The target was the ATP synthase epsilon chain from Actinomycetota.

Target sequence: MAGTLTVEVVTPEVALWRGPATSLKSRTSDGELMVLAQHTPLVGDVVPGVLVVVGPEGTTYIAVDGGYLQVSSDGEGGTRATVLASVAEVAASEEAAREALANLVAGDDTPLD

Starting antibody Fv, numbered sequentially along each chain: VH: EVQLVESGGGLVKPGGSLKLSCTASGFTLRSYDMSWVRQTPEKRLEWVAFILNVRGKTYYPDTVKGRFTISRDNAENTLYLQMSSLKSEDTAIYYCARLNIFNPAYWGLGTTLTVSS VL: DIQMTQSPSSLSASLGGRVTITCKASQDVLLLLAWYQHKPGKGPRLLIHYMSNLAPGIPSRFSGSGSGRDYSFSISNLEPEDVATYYCLQAFPPQSFGAGTKLELK

The two are predicted to dock like this:
Amino acid sequence: MAGTLTVEVVTPEVALWRGPATSLKSRTSDGELMVLAQHTPLVGDVVPGVLVVVGPEGTTYIAVDGGYLQVSSDGEGGTRATVLASVAEVAASEEAAREALANLVAGDDTPLD
Amino acid sequence: EVQLVESGGGLVKPGGSLKLSCTASGFTLRSYDMSWVRQTPEKRLEWVAFILNVRGKTYYPDTVKGRFTISRDNAENTLYLQMSSLKSEDTAIYYCARLNIFNPAYWGLGTTLTVSS
Amino acid sequence: DIQMTQSPSSLSASLGGRVTITCKASQDVLLLLAWYQHKPGKGPRLLIHYMSNLAPGIPSRFSGSGSGRDYSFSISNLEPEDVATYYCLQAFPPQSFGAGTKLELK
Repeated sequence: MAGTLTVEVVTPEVALWRGPATSLKSRTSDGELMVLAQHTPLVGDVVPGVLVVVGPEGTTYIAVDGGYLQVSSDGEGGTRATVLASVAEVAASEEAAREALANLVAGDDTPLD
Repeated sequence: EVQLVESGGGLVKPGGSLKLSCTASGFTLRSYDMSWVRQTPEKRLEWVAFILNVRGKTYYPDTVKGRFTISRDNAENTLYLQMSSLKSEDTAIYYCARLNIFNPAYWGLGTTLTVSS
Repeated sequence: DIQMTQSPSSLSASLGGRVTITCKASQDVLLLLAWYQHKPGKGPRLLIHYMSNLAPGIPSRFSGSGSGRDYSFSISNLEPEDVATYYCLQAFPPQSFGAGTKLELK
């Protein structure tokens, strides 16, 4: 029975998340979305912001400077969500992630959401 | 009017050093990831360096790692490629590029390095 | 490192025709596949990024498709200005370009 979500959040240097998840929340150029198991396929640009990954060990917050999101079938009836980012940083709370995000975009005048 | 103008190419003997410059106009260089890409005499394109706008993080292929250093001077809006221990296979046209999520989206016209005895 | 095998190395086609160029990657490339046009004396020009998205100002007669390891690029309604060398790029570092395809008109 399909119903799994696998999340990958990677940079060229390291994978910050890889494994099963309950949900991934991301803000794209088309707005905020939450990816659950059985989500329809999509491709989108990730704007600078905080990813929220809910997994078996709790919630992980990941600040990203932007990137690319792909949601697809994993071929086993489950769902795979992959975020590719240039720079990303894991944080212990939403507040810490917002601070990390501000530091990631310090040389960029683009407003945060 | 995004423009990238490379300079500093020339003829260098094997083992020598050379520093390339790329002057950016029409945008703030600090705000973008930047790259050097070269075209060999055989018309192959090869990535040689990235510098990310955030934290100045850099990446190199194994073929140049330890010999090439990408850097920038934000006050001069200029990107650099410091090359040392040059080899004949480093002979190429070197392009400076502004990246859009890893993709070189804007390129200069290039500057030519020739490494020959 | 990911190896990109681009085919063919050269091709010749008639005005108004259609050509297709392929790139095969040694591993999945996660849709970070781009196509470039390069003419002598100029810098390369980005045509397509994210496998199928046209870059700004690029006409729709250029197209890209593919998934996993197998990618295609097509030009329809060929025009004289399309004479160039075309390259695919797997853009996730370490980056890999295909060897190029030289397009000539008959």

Binding was never measured; every structure and outcome here was computed by a predictive model.

## Mutant 1

Heavy-chain N53D+Y59Q ranked lower than the starting design, the first reference. The substitutions added a negative charge to CDR-H2 and removed an aromatic ring. Neither antibody could be placed reliably on the target, so contacts could not explain the difference.

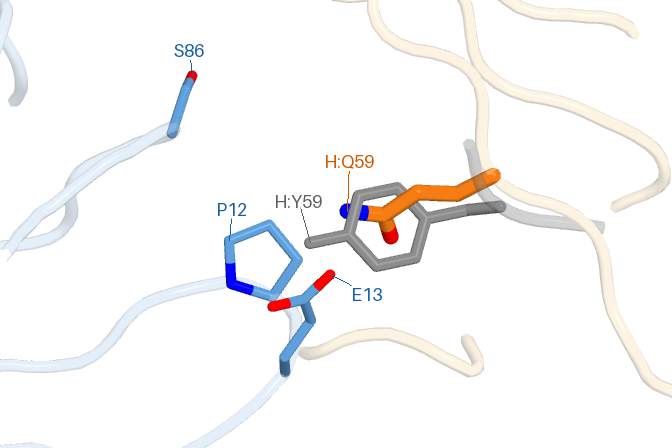
Heavy-chain Y59Q near target Pro12, Glu13 and Ser86, with the old side chain gray, the new one orange and target residues blue. Each close-up shows one of several predicted models, with close polar atoms joined by dashes; the text counts only contacts that most of the models share.

## Mutant 2

Heavy-chain R55G+K57A was inferior by the score. It stripped two long, positive side chains from CDR-H2. The binding mode remained uncertain, leaving the cause unknown.

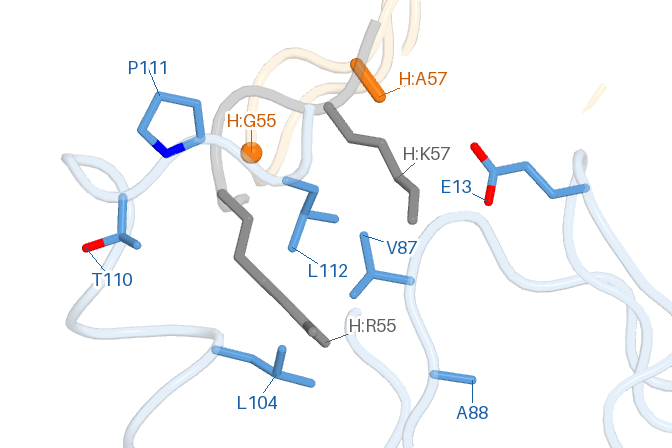
Heavy-chain R55G+K57A with target residues including Glu13, Val87, Leu104 and Leu112.

## Mutant 3

Heavy-chain I101G+F102L with light-chain Y50F came out behind in the prediction. CDR-H3 lost hydrophobic bulk and CDR-L2 lost a hydroxyl, but again there was no dependable complex to interpret.

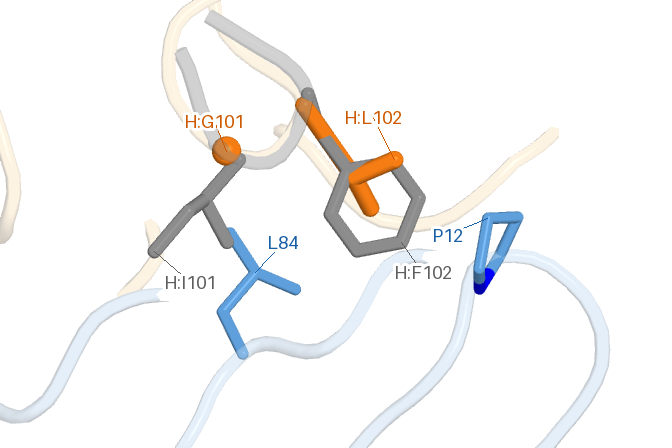
Heavy-chain I101G+F102L near target Pro12 and Leu84, with the old binder overlaid on the new pose.

## Mutant 4

With heavy-chain N53K+R55G, predicted affinity increased greatly, and this mutant became the reference. The antibody now had a credible pose. In CDR-H2, Lys53 grazed target Asp65 and Asp108, while Gly55 lay at the edge of target Leu112. A positive charge plausibly suited those acidic neighbors, and glycine may have relieved crowding, although neither effect was isolated.

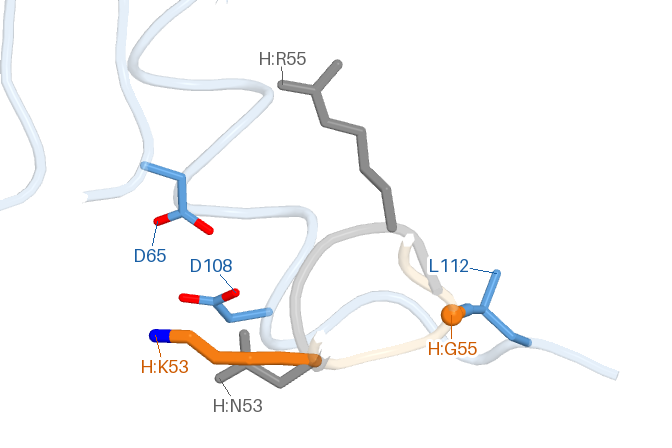
Heavy-chain N53K+R55G near target Asp65, Asp108 and Leu112, with the old binder overlaid on the new pose.

## Mutant 5

The calculation disfavored heavy-chain Y59L+F102Y with light-chain Y50N. Heavy-chain Leu59 kept target Pro12 but lost Glu13. In CDR-H3, Phe102 had rested against target Leu84, Ala85 and Ser86, whereas tyrosine met Pro12 and Leu84. Light-chain Asn50 still touched target Tyr68 but gave up the hydrogen bond to Asp45.

The pose shifted, bringing heavy-chain Asp33 into a hydrogen bond with target Ser86 and light-chain Leu32 against Leu84. These gains apparently did not offset the losses.

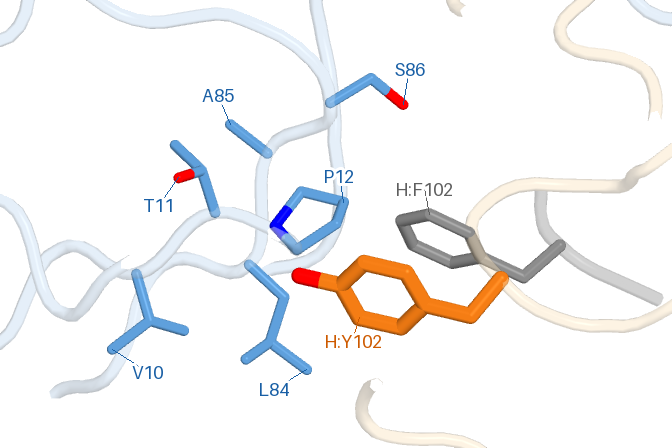
Heavy-chain F102Y with target Val10 to Pro12 and Leu84 to Ser86.

## Mutant 6

Heavy-chain N100D with light-chain Y50F ranked lower. Position 100 in CDR-H3 had no persistent target contact in either form. Light-chain Phe50 stayed against target Tyr68 but, lacking the hydroxyl, could not hydrogen-bond to Asp45. That uncompensated loss or the added negative charge may have been responsible.

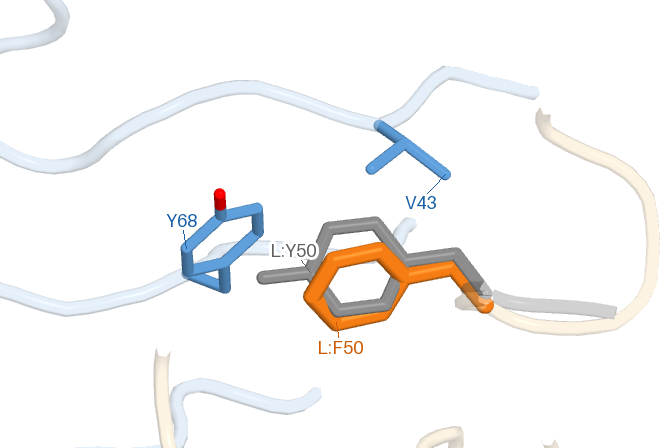
Light-chain Y50F near target Val43 and Tyr68, with the old binder overlaid on the new pose.

## Mutant 7

Predicted affinity decreased sharply with heavy-chain F102N and light-chain F92Y. In the reference, heavy-chain Phe102 covered target Leu84 to Ser86, and Phe92 in CDR-L3 covered Val10 to Pro12 and Leu84. The mutant could no longer be positioned with confidence. Making both residues more polar probably undermined a shared hydrophobic patch.

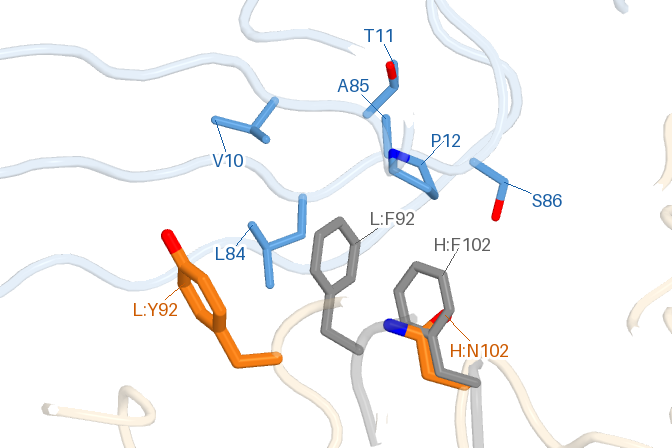
Heavy-chain F102N and light-chain F92Y near target Val10 to Pro12 and Leu84 to Ser86, with the mutant overlaid on the earlier pose.

## Mutant 8

Light-chain Y50F+P93L was far superior by the score and became the reference. The pose shifted, and Phe50 exchanged the tyrosine's contacts with target Asp45 and Tyr68 for a seat against Gln70, Thr82 and Leu84. Leu93 in CDR-L3 kept the contact with target Pro12 and added a backbone-to-backbone hydrogen bond to it. Proline has no amide hydrogen, so replacing it probably made that bond possible.

On the heavy chain, Asp33 gained a hydrogen bond to target Ser86, Ile101 reached Leu84 and Phe102 reached Val10. Heavy-chain Leu52 and Tyr59 lost target Ser86 and Pro12, respectively, and light-chain Phe92 lost Thr11. Since Y50F had appeared in lower-ranking mutants, its value may have depended on this new pose.

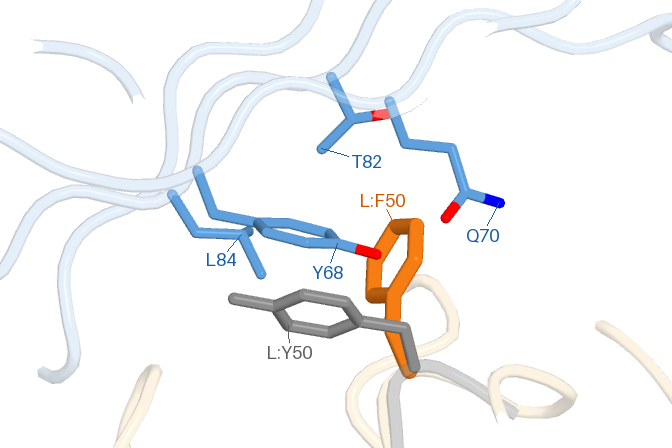
Light-chain Y50F with target Tyr68, Gln70, Thr82 and Leu84, with the old binder overlaid on the new pose.

## Mutant 9

Heavy-chain R30K with light-chain F92Y came out behind in the prediction. In CDR-H1, Arg30 had leaned on target Pro111, whereas lysine only brushed Asp109. Light-chain Tyr92 retained target Val10 and Val14. The cost could have come from the lost arginine contact or from a hydroxyl placed beside nonpolar residues.

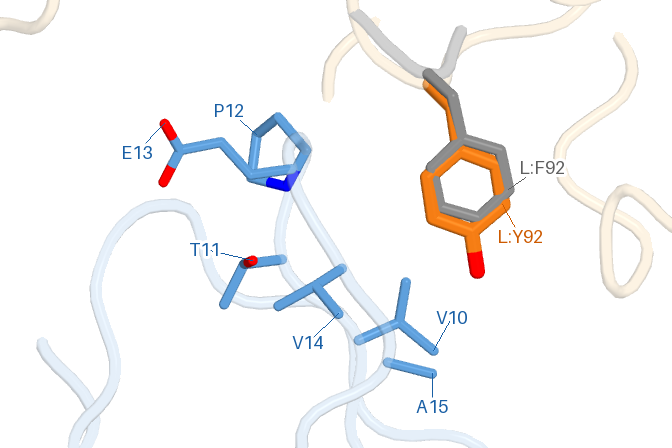
Light-chain F92Y beside target Val10 to Ala15.

## Mutant 10

The calculation favored heavy-chain L99N+N103V with light-chain L31N, and all three substitutions were carried into the new reference. None of these CDR-H3 and CDR-L1 positions contacted the target consistently, before or after. Elsewhere, heavy-chain Leu52 gained a contact with target Val87. An indirect effect on loop shape was possible, but the contacts offered little explanation.

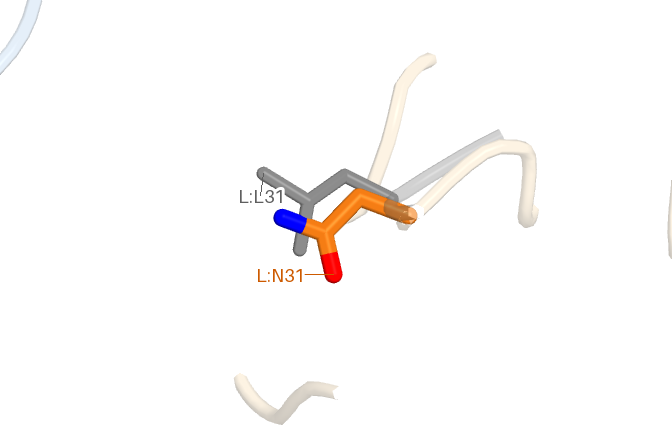
Light-chain L31N, with no target residue close enough to be drawn.

## Mutant 11

Heavy-chain F102V with light-chain F92L ranked far lower. Heavy-chain Phe102 had spanned target Val10, Thr11, Pro12, Leu84 and Ala85, while valine reached only Pro12, Leu84 and Ser86. Light-chain Leu92 met target Pro12 in place of Val10 and Val14.

Heavy-chain Ile101 picked up target Gly67 and Ala85, and light-chain Phe50 picked up Tyr68. Even so, smaller hydrophobic side chains seemed unable to stand in for the two rings.

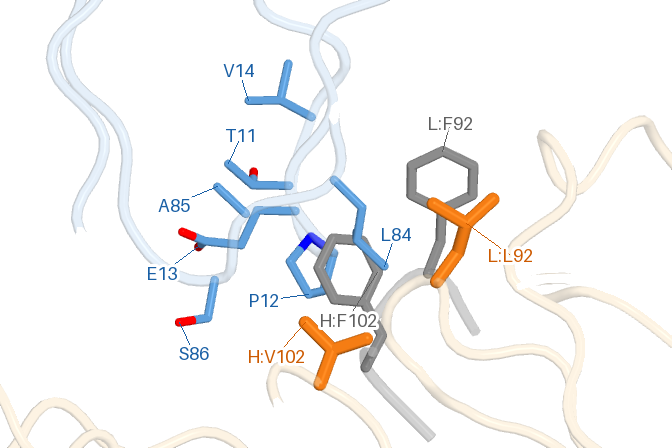
Heavy-chain F102V and light-chain F92L with target Thr11 to Val14 and Leu84 to Ser86.

## Mutant 12

Heavy-chain Y59K with light-chain F92H was inferior by the score. Heavy-chain Lys59 kept the contact with target Glu13 and added a salt bridge to it, and heavy-chain Val54 settled against Asp65. However, light-chain His92 lost target Val14 and only skimmed Val10 and Pro12. The smaller, more polar ring probably cost more than the ion pair returned.

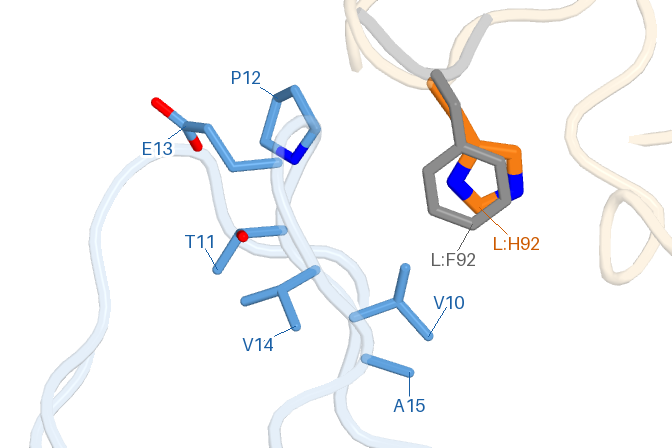
Light-chain F92H beside target Val10 to Ala15.

## Mutant 13

For heavy-chain K53H+Y59R with light-chain F92V, predicted affinity decreased steeply. Heavy-chain His53 remained marginal to target Asp65 and Asp108, with less positive charge than lysine. Heavy-chain Arg59 replaced the tyrosine's packing against target Glu13 with a salt bridge.

Light-chain Val92 lost target Val10 and Val14 and scarcely reached Pro12. Heavy-chain Phe102 also lost Val10, and heavy-chain Leu52 lost Val87, which suggested a broader loosening of hydrophobic contact.

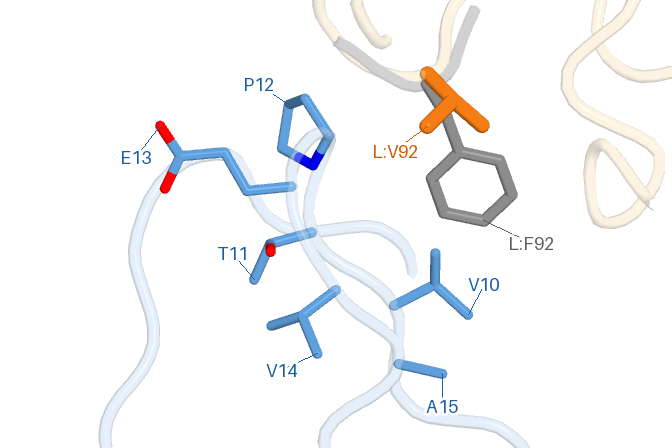
Light-chain F92V beside target Val10 to Ala15.

## Mutant 14

Heavy-chain V54S+Y59R with light-chain F92W ranked about level with the reference, which was retained. Heavy-chain Val54 had lightly touched target Asp65, Val87, Leu104 and Asp108, and serine kept only the last. Heavy-chain Arg59 lay against target Glu13 and formed a salt bridge with it.

Light-chain Trp92 preserved target Val10 and Val14 and extended to Pro12, Glu13 and Ala15, while light-chain Leu93 gained Glu13. The larger ring appeared to fit, but the extra contacts brought no net predicted gain.

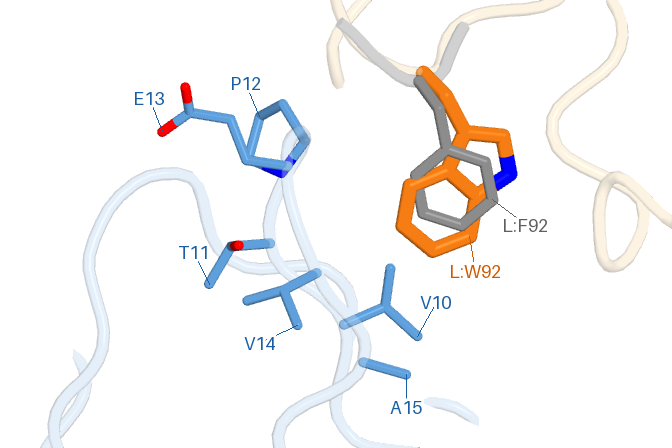
Light-chain F92W beside target Val10 to Ala15.

## Mutant 15

The calculation strongly disfavored heavy-chain F102Y with light-chain F92N. The two phenylalanines had together covered target Val10 to Pro12, Val14, Leu84 and Ala85, and without them no reliable complex emerged. As in mutant 7, polar groups seemed poorly suited to this surface.

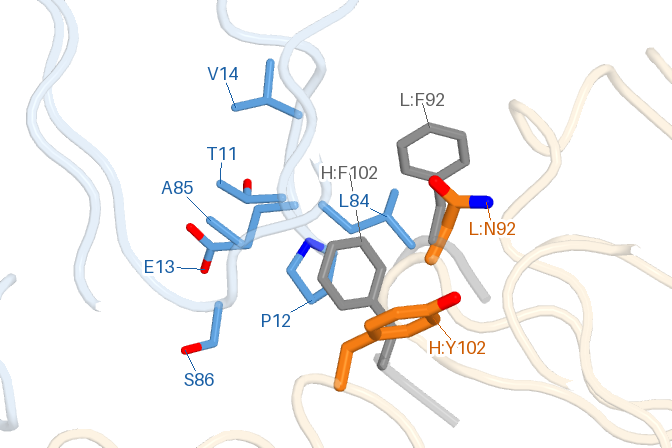
Heavy-chain F102Y and light-chain F92N near target Thr11 to Val14 and Leu84 to Ser86, with no confident placement implied.

## Mutant 16

Heavy-chain K57R+F102L with light-chain F92W came out behind in the prediction. Light-chain Trp92 made the same broad contact as in mutant 14. Heavy-chain Arg57, despite keeping the charge, lost the lysine's salt bridge to target Glu13. Heavy-chain Leu102 gave up target Val10, Thr11 and Ala85 while gaining Ser86, and heavy-chain Leu52 lost Val87. The heavy-chain substitutions were therefore the likelier cause.

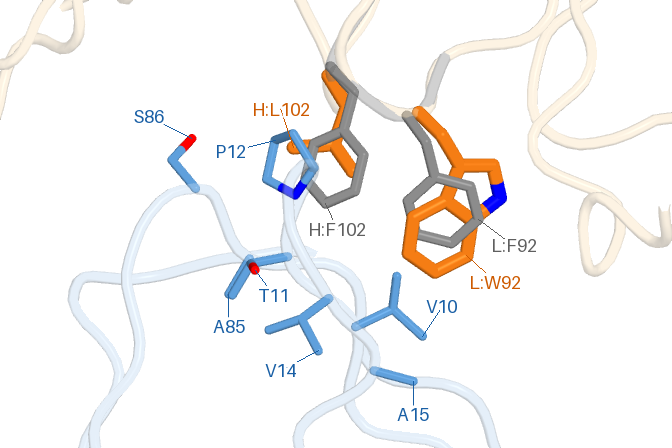
Light-chain F92W and heavy-chain F102L with target residues including Val10, Pro12, Val14 and Ala85.

## Mutant 17

Predicted affinity was essentially unchanged by heavy-chain K53R+N100D, so the reference stayed. Lys53 had only grazed target Asp65, whereas arginine formed salt bridges with Asp65 and Asp108 and a hydrogen bond to the Asp65 backbone. Heavy-chain Val54 also closed in on target Asp65 and Val87. Heavy-chain Asp100, like the asparagine, made no lasting contact. The ion pairs may have been worth little once desolvation was paid for, or N100D may have cancelled their benefit.

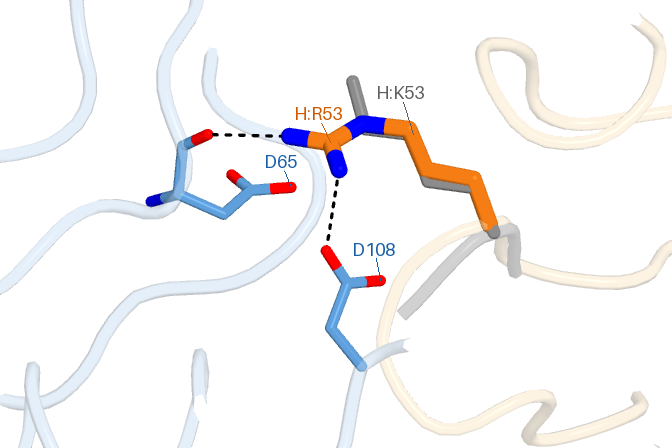
Heavy-chain K53R with target Asp65 and Asp108.

## Mutant 18

Heavy-chain G55R with light-chain F92L+L93F was far inferior by the score. Heavy-chain Gly55 had sat just within reach of target Asp108 and Asp109, and the restored arginine lay against Gly107 instead. Light-chain Phe93 kept both the packing and the backbone hydrogen bond with target Pro12, but Leu92 lost Val10 and Val14 and only brushed Thr11 and Pro12.

Heavy-chain Leu52 also lost target Val87, and light-chain Leu30 lost Arg18. Removing the ring at light-chain 92 was a likely contributor, possibly along with the bulk at heavy-chain 55.

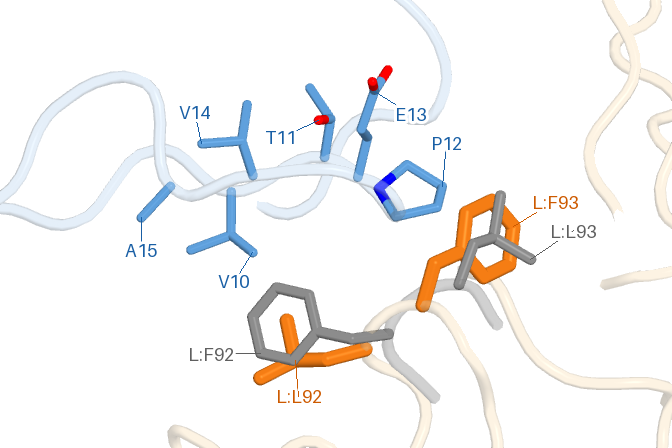
Light-chain F92L+L93F beside target Val10 to Ala15.

## Final design

Mutant 10 was the best overall and ranked far higher than the start, with a confidently predicted interface. It carried heavy-chain N53K+R55G+L99N+N103V and light-chain L31N+Y50F+P93L.

Final sequence: VH: EVQLVESGGGLVKPGGSLKLSCTASGFTLRSYDMSWVRQTPEKRLEWVAFILKVGGKTYYPDTVKGRFTISRDNAENTLYLQMSSLKSEDTAIYYCARNNIFVPAYWGLGTTLTVSS VL: DIQMTQSPSSLSASLGGRVTITCKASQDVLNLLAWYQHKPGKGPRLLIHFMSNLAPGIPSRFSGSGSGRDYSFSISNLEPEDVATYYCLQAFLPQSFGAGTKLELK

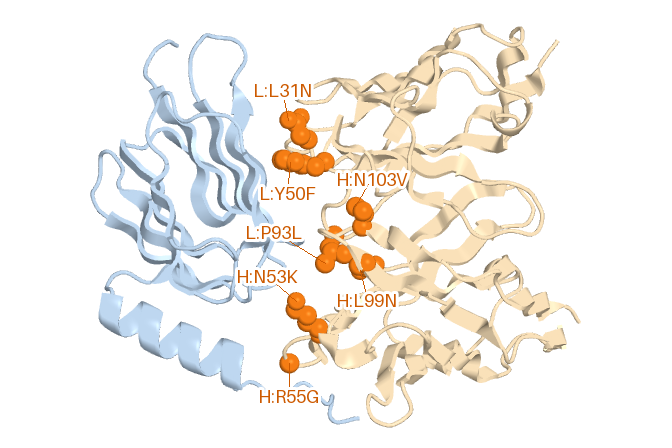
The whole final complex, with the target pale blue, the binder pale orange and side chains that differ from the start as orange spheres.

## What the predictions favored

The predictions favored hydrophobic coverage of the target's strands around Val10, Val14 and Leu84. Heavy-chain Phe102 and light-chain Phe92 supplied its center, supported by heavy-chain Ile101 and light-chain Leu32. Light-chain Phe50 covered target Gln70, Thr82 and Leu84, and heavy-chain Leu52 covered Val87. At light-chain 93, a residue other than proline allowed a backbone hydrogen bond to target Pro12.

Around this core, the favored design met the target's charged and polar groups with complementary partners. Heavy-chain Lys57 and Arg30 paired with target Glu13 and Asp109, and light-chain Asp28 with Arg18. Heavy-chain Asp33 hydrogen-bonded to target Ser86, and light-chain Asn53 to Tyr68 and Gln70. Near the target's Asp65 and Asp108, the best-ranked designs had lysine or arginine at heavy-chain 53 and glycine at 55.

The main thing to avoid was shrinking the two central rings or making them polar. Every mutant that replaced heavy-chain Phe102 ranked lower, and at light-chain 92 only tryptophan appeared in a mutant that held level. Extra salt bridges from heavy-chain 53 or 59 never came with a net predicted gain. Because substitutions were always made in combination, these preferences for individual positions remain inferences.